# Nanobody substitutions against holo-[acyl-carrier-protein] synthase

The target was holo-[acyl-carrier-protein] synthase from Pseudomonadota.

Target sequence: MIVGTGIDIVEIGRIESSLNRHGARFAEKILAESELEELRLCSERIQNHFIAKRFAAKEAAAKALGSGFSGGITMRQIVVVHIESGKPELKFSGAAAELCAKLNIINSHLSISDERSYAVASVILESK

Starting nanobody, numbered sequentially along the chain: QVQLVESGGGLVQVGGSLRLSCVVSGSLSDDDTIGWYRQAPGKRREMVADIAGEGLPKYAGSVKGRFTISRDNAKKTSYLQMNNVKPEDTGVYYCRLFSSYFYWGQGTQVTVSS

Modelled complex:
Amino acid sequence: MIVGTGIDIVEIGRIESSLNRHGARFAEKILAESELEELRLCSERIQNHFIAKRFAAKEAAAKALGSGFSGGITMRQIVVVHIESGKPELKFSGAAAELCAKLNIINSHLSISDERSYAVASVILESK
Amino acid sequence: QVQLVESGGGLVQVGGSLRLSCVVSGSLSDDDTIGWYRQAPGKRREMVADIAGEGLPKYAGSVKGRFTISRDNAKKTSYLQMNNVKPEDTGVYYCRLFSSYFYWGQGTQVTVSS
Repeated sequence: MIVGTGIDIVEIGRIESSLNRHGARFAEKILAESELEELRLCSERIQNHFIAKRFAAKEAAAKALGSGFSGGITMRQIVVVHIESGKPELKFSGAAAELCAKLNIINSHLSISDERSYAVASVILESK
Repeated sequence: QVQLVESGGGLVQVGGSLRLSCVVSGSLSDDDTIGWYRQAPGKRREMVADIAGEGLPKYAGSVKGRFTISRDNAKKTSYLQMNNVKPEDTGVYYCRLFSSYFYWGQGTQVTVSS
């Protein structure tokens, strides 16, 4: 049963501006430790797109949960991981994982796309 | 479906030269970025150089002026020319492709001997 859906679109230039104003602290608020290591291994040329994709994915997930980033839920608790093929998937921790358990979430589905100026992400959450 | 195959690694004397190749099987767009990374034993993998279809190559400070990255889009190949090699250049060299997904090659060993 589908219990939530979320979509978010992010302008890459907004991410770039936020990084310029706030430095590494901006990325650290969005990215979990594993994602920060992945960012370190990215070409500098694509770092803004990398962050924008993660931001969009986490915003879309929070919308699908119906919570936003309330009740102790943070972007770092909604982690983008990749399976063998490179396909992105979500993992939840902390307060976000607790909400998933309360809602009986058994599957999540993530798709991410970007173009020169924008990143977009879509999330679908399923329960029993 | 995309695979990266590095070649050209081996033993090289200090001050010598070596050329690494990375062949992309599958599609390679002009918008894609190709990078070379390396990992010495017990150390974190680190960027060496990268190149997009347009713009200037970028280099790690430790290799600038000694290494040159290039790409031949017709051959779907990136090259890393390593000149004046030093013992600290020893490690496994990995090709990386930044496309719709991100890919690593299997790596090629470079060993700098005195």

All structures and outcomes described here were predicted by a model, not measured.

## p.Leu56Gln + p.Arg96Val

All told, this variant was predicted to bind far more weakly than the starting design, which remained the reference. In that design, binder Leu56 in CDR2 made a backbone hydrogen bond to target Arg45, and Arg96 in CDR3 hydrogen-bonded to the backbone of target Leu41. Valine cannot supply that side-chain bond, but the variant could not be placed reliably, so the cause stayed uncertain.

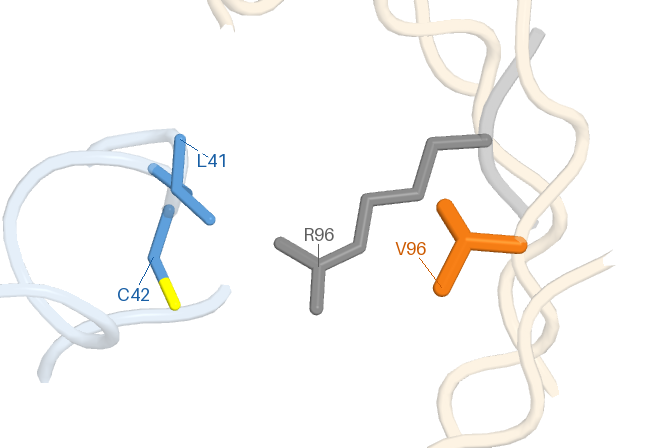
p.Arg96Val near target Leu41 and Cys42, with the old side chain gray, the new one orange and target residues blue. These views use one predicted model apiece and draw its polar contacts as dashes; the text goes by what most predictions agree on, which may be fewer bonds.

## p.Ala52Gly + p.Lys58Tyr + p.Phe98Trp

The model suggested that these substitutions raised affinity, and the variant became the reference. In CDR2, Gly52 gave up most of alanine's contact with target Arg45, while Tyr58 traded a salt bridge to target Glu44 for contact with Ser43. In CDR3, Trp98 kept phenylalanine's contacts with target Cys42 and Ile46, left Ser43, and reached Leu41 and Phe50. The larger ring plausibly covered this hydrophobic patch better, though its contribution was not isolated. Binder Phe102 also gained a main-chain hydrogen bond with target Gly86, while both hydrogen bonds to the Leu41 backbone disappeared.

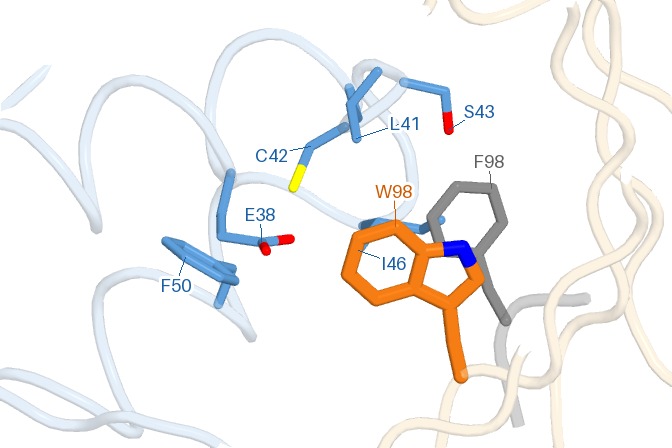
p.Phe98Trp with target Leu41, Cys42, Ile46 and Phe50.

## p.Asp50His + p.Tyr58Asn + p.Trp98Phe

In this variant, the predicted interaction was greatly weakened, and the reference stood. Binder Asp50 in CDR2 had hydrogen-bonded to target Ser43 and paired with Arg45. Histidine removed its negative charge, while the other substitutions shrank the side chains lying against Ser43 and the hydrophobic patch. No dependable binding mode emerged to separate these effects.

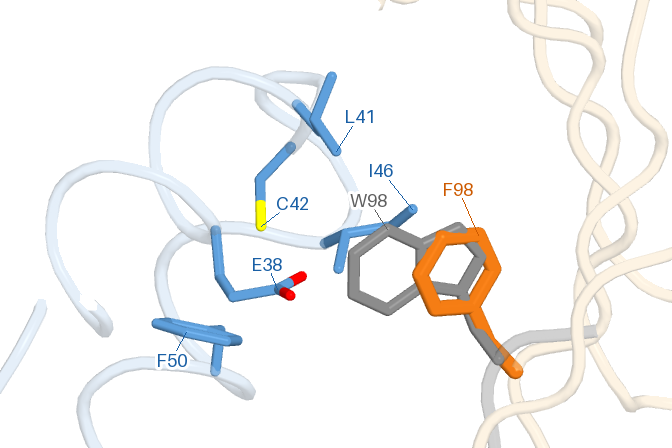
p.Trp98Phe, overlaid on the earlier pose, with target Leu41, Cys42, Ile46 and Phe50.

## p.Tyr58Lys + p.Tyr101Gly

With these substitutions, modelled binding weakened sharply, and neither was kept. Tyr101 in CDR3 had rested on the target's Gly86–Lys87–Pro88 strand, and glycine left no side chain to cover it. The complex was too uncertain to inspect, but the starting design had docked with Lys58, making the missing Tyr101 ring the likelier cause.

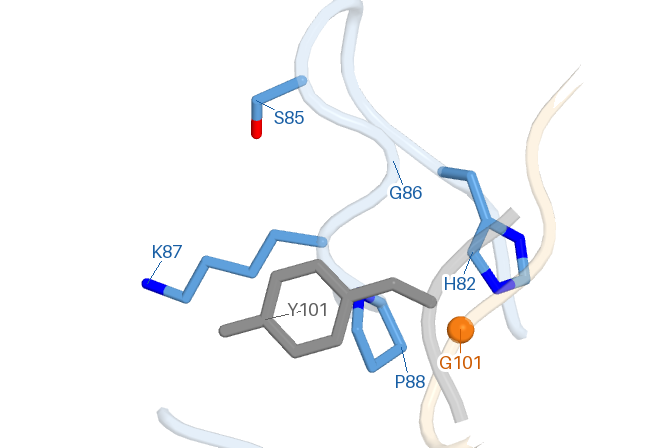
p.Tyr101Gly beside target Gly86, Lys87 and Pro88.

## p.Arg96Lys + p.Ser100Asp

Overall, this variant was predicted to bind more strongly, and it became the reference. Binder Arg96 had by then formed a salt bridge with target Glu38, whereas Lys96 found no consistent partner. Ser100 in CDR3 had only grazed the target, but Asp100 paired with target Lys53 and contacted Ser113. Those gains may have outweighed both the lost bridge and the nearby negative charge of target Asp114.

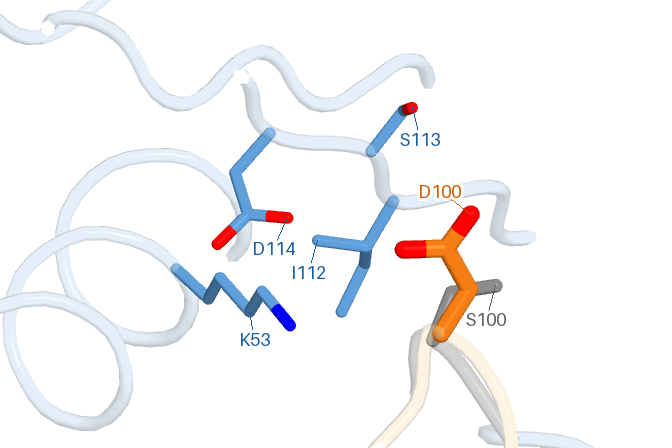
p.Ser100Asp among target Lys53, Ile112, Ser113 and Asp114.

## p.Ile51Pro + p.Leu56Val

The model put affinity far below that of the reference, which was retained. Binder Ile51 had only brushed target Arg45, and Leu56 had bonded to it through the backbone. Proline and β-branched valine both restrict the main chain and may have distorted CDR2, though no trustworthy pose was available to show this.

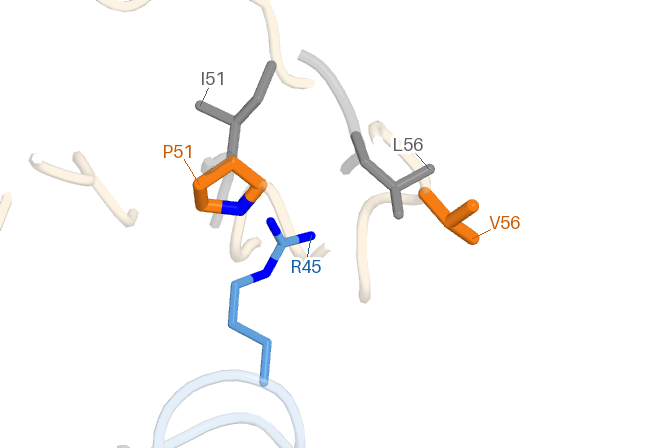
p.Ile51Pro + p.Leu56Val, overlaid on the earlier pose, near target Arg45.

## p.Gly52Pro + p.Tyr101Arg

Here the computed interaction was severely weakened, with no well-defined complex, and the reference was unchanged. Proline stiffened a CDR2 position at the fringe of target Arg45. Arginine replaced the ring on the target's Gly86–Pro88 strand with a positive charge near Lys87. Either could have been responsible.

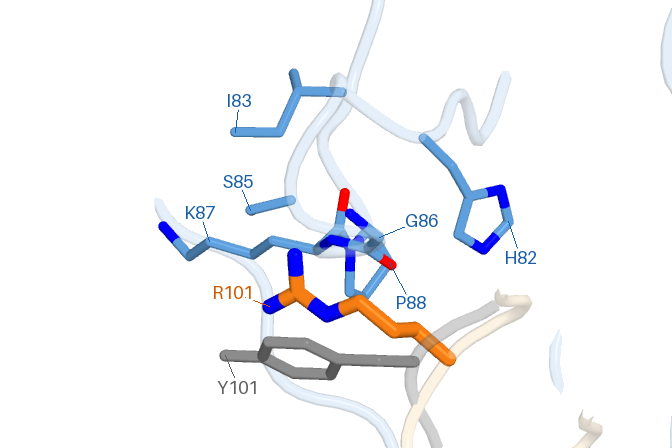
p.Tyr101Arg, overlaid on the earlier pose, by target Gly86, Lys87 and Pro88.

## p.Asp50Val + p.Pro57Ala

When this pair was applied, predicted binding fell steeply, and it was not carried forward. Valine could reproduce neither Asp50's hydrogen bond to target Ser43 nor its salt bridge to Arg45. Binder Pro57 made little contact but might have shaped CDR2. With the docking unresolved, the lost carboxylate was only the more obvious suspect.

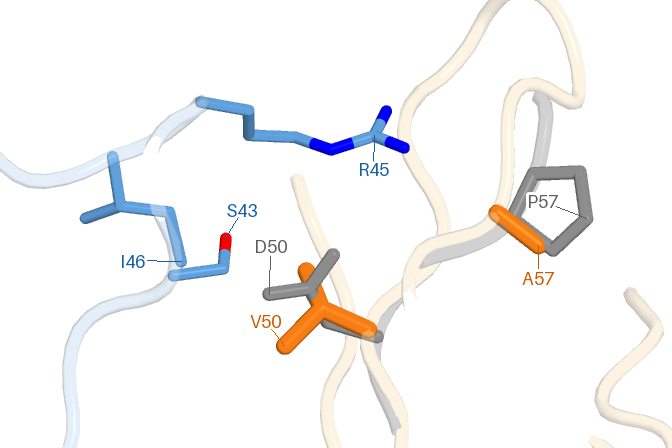
p.Asp50Val + p.Pro57Ala, overlaid on the earlier pose, with target Ser43, Arg45 and Ile46.

## p.Leu56Tyr + p.Asp100Leu + p.Tyr103Lys

On balance, this variant was expected to bind more weakly, so the reference stayed. Tyr56 preserved the backbone bond to target Arg45. In CDR3, Lys103 contacted target Ser85 and Gly86 and hydrogen-bonded to the Glu84 backbone, where tyrosine had merely skimmed Ser85. However, Leu100 lost the Lys53 salt bridge and Ser113 contact, and binder Tyr101 slipped off target Pro88. These losses apparently counted for more.

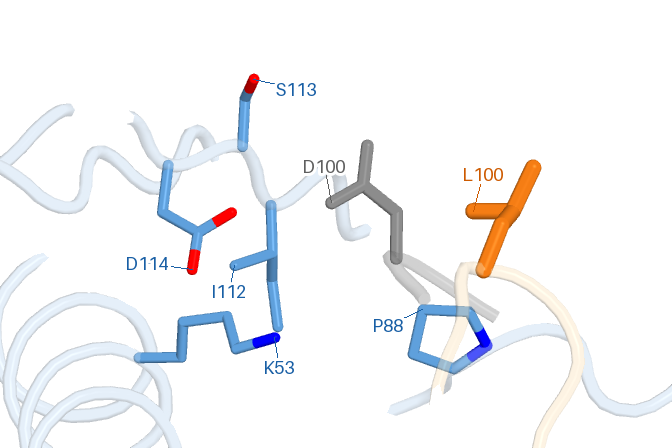
p.Asp100Leu with target Lys53, Pro88, Ser113 and Asp114.

## p.Thr33Val + p.Phe102Ser

The model indicated higher affinity, and this variant became the reference. In CDR1, Val33 kept threonine's contact with target Ile46 and added Arg45, a methyl in place of a hydroxyl perhaps suiting their nonpolar surfaces. Ser102 lost the ring's contact with target Phe50 but retained His82 and the main-chain bond to Gly86. The ring was therefore dispensable here, although neither substitution could be credited alone.

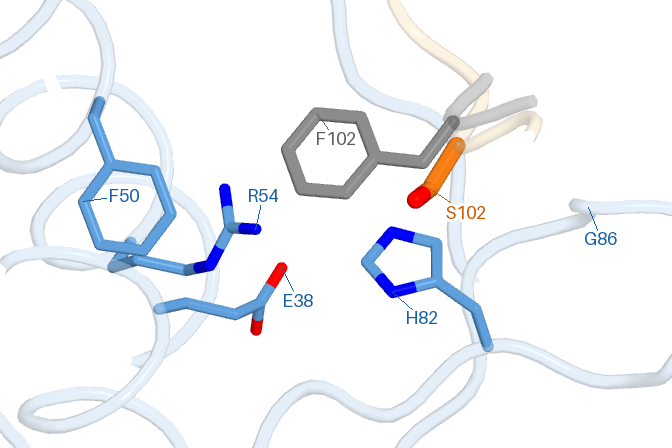
p.Phe102Ser near target Phe50, His82 and Gly86.

## p.Val33Leu + p.Ser102Ile

In this variant, the modelled interaction was much weaker, and both substitutions were dropped. Leu33 still met target Arg45 but lost Ile46, suggesting a poorer fit for the longer side chain. Ile102 kept serine's contacts with target His82 and Gly86, while binder Asp100 left target Ser113. These modest changes did not fully explain so large a decline.

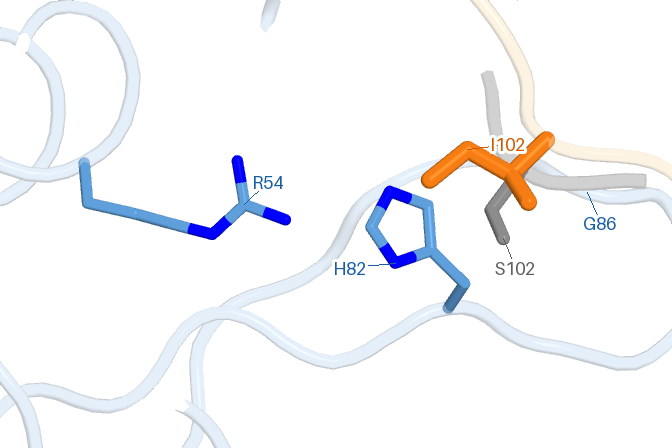
p.Ser102Ile with target Arg54, His82 and Gly86.

## p.Tyr101Leu + p.Ser102Leu

With both leucines in place, predicted binding weakened, and the reference held. Leu101 contacted target Gly86 and Lys87 but missed Pro88, and Leu102 preserved serine's contacts. A new hydrogen bond from binder Tyr103 to the target's Ser85 backbone did not compensate. Aromatic rings stack well against proline, which may explain a preference for tyrosine at 101.

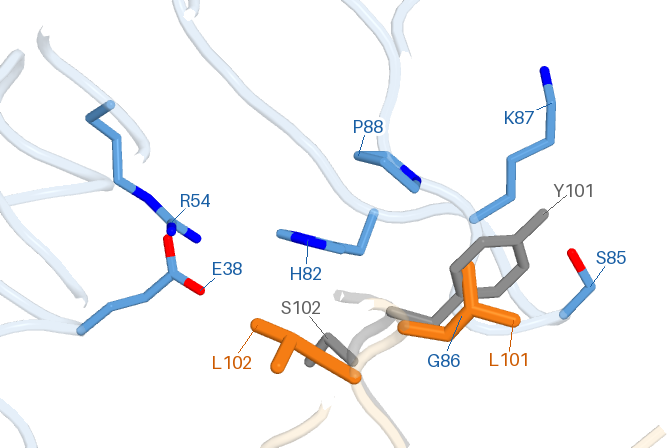
p.Tyr101Leu + p.Ser102Leu along target His82 and Ser85 to Pro88.

## p.Asp50Gly + p.Leu56Thr + p.Trp98Asn

Taken together, these substitutions were predicted to weaken binding greatly, and none was kept. Glycine removed the side chain that bonded to target Ser43 and lay against Arg45 and Ile46. Threonine altered the residue whose backbone held Arg45, and asparagine put a small polar group where tryptophan had covered target Cys42, Ile46 and Phe50. The model found no convincing arrangement, so the damage could not be apportioned.

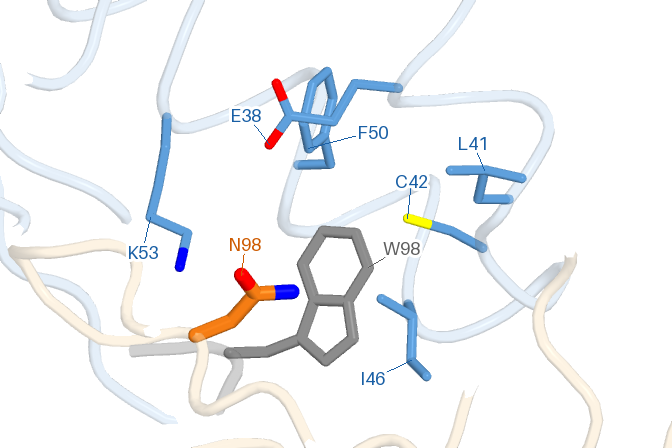
p.Trp98Asn facing target Cys42, Ile46 and Phe50.

## p.Asp50Gln + p.Asp100Leu + p.Ser102Asp

The model suggested much lower affinity, leaving the reference in place. Gln50 removed the charge beside target Ser43 and Arg45. Leu100 replaced an aspartate that by then lay against target Ile112 and Ser113, and Asp102 brought a charge to the His82 and Gly86 contact. The new contacts could not be read with confidence, but the result again fitted a preference for Asp50.

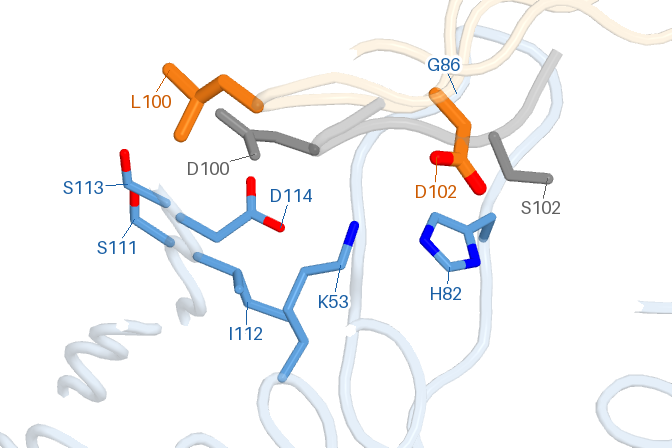
p.Asp100Leu + p.Ser102Asp with target His82, Gly86, Ile112, Ser113 and Asp114.

## p.Gly52Gln + p.Tyr58Phe

In this variant, the predicted interaction was essentially preserved, and the reference was not replaced. Gln52 made fuller contact with target Arg45 than glycine had. Phe58 kept target Ser43 but lost Arg45, and binder Glu54 lost its salt bridge to that arginine. The gains and losses may have cancelled.

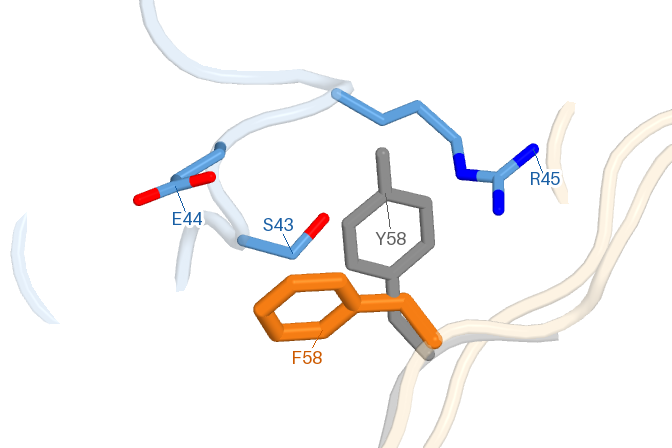
p.Tyr58Phe beside target Ser43, Glu44 and Arg45.

## The best design and what the target favored

The best design carried p.Thr33Val + p.Ala52Gly + p.Lys58Tyr + p.Arg96Lys + p.Phe98Trp + p.Ser100Asp + p.Phe102Ser. It was predicted to bind far better than the start, with a confidently modelled interface.

Final sequence: QVQLVESGGGLVQVGGSLRLSCVVSGSLSDDDVIGWYRQAPGKRREMVADIGGEGLPYYAGSVKGRFTISRDNAKKTSYLQMNNVKPEDTGVYYCKLWSDYSYWGQGTQVTVSS

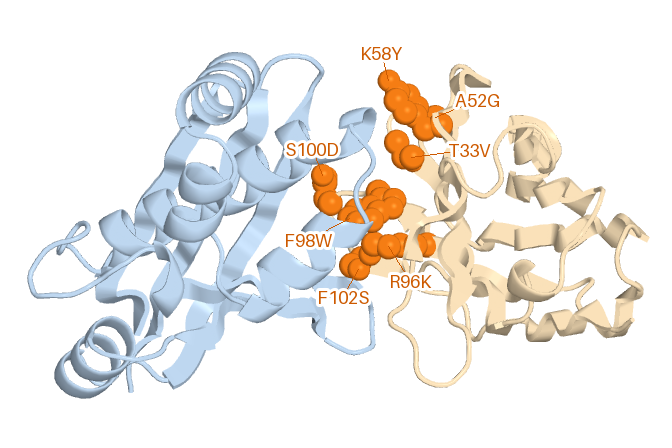
The final complex, with the target pale blue, the binder pale orange and side chains that differ from the start as orange spheres.

Because substitutions always came in groups, single-position preferences remained inferences. Around target Cys42 to Phe50, the predictions favored a large aromatic side chain at binder position 98, compact valine at 33, an aromatic ring at 58, and Asp50 bonded to target Ser43. Target Arg45 was also held by the binder's Glu54 and Leu56 backbone. From the framework, Tyr37 and Trp104 covered target Leu41, and Arg44 paired with target Glu37.

Along the target's strands, the predictions favored binder Tyr101 over Gly86–Pro88 and Asp100 against Ile112 and Ser113, although the Lys53 salt bridge did not persist in the final model. Position 102 bonded to target Gly86 through its main chain, and serine sufficed there.

The changes to avoid, each seen only in variants predicted to bind worse, were replacing binder Asp50, Leu56 or Tyr101, shrinking Trp98, introducing proline at 51 or 52, and placing leucine at 33 or 100 or leucine, isoleucine or aspartate at 102.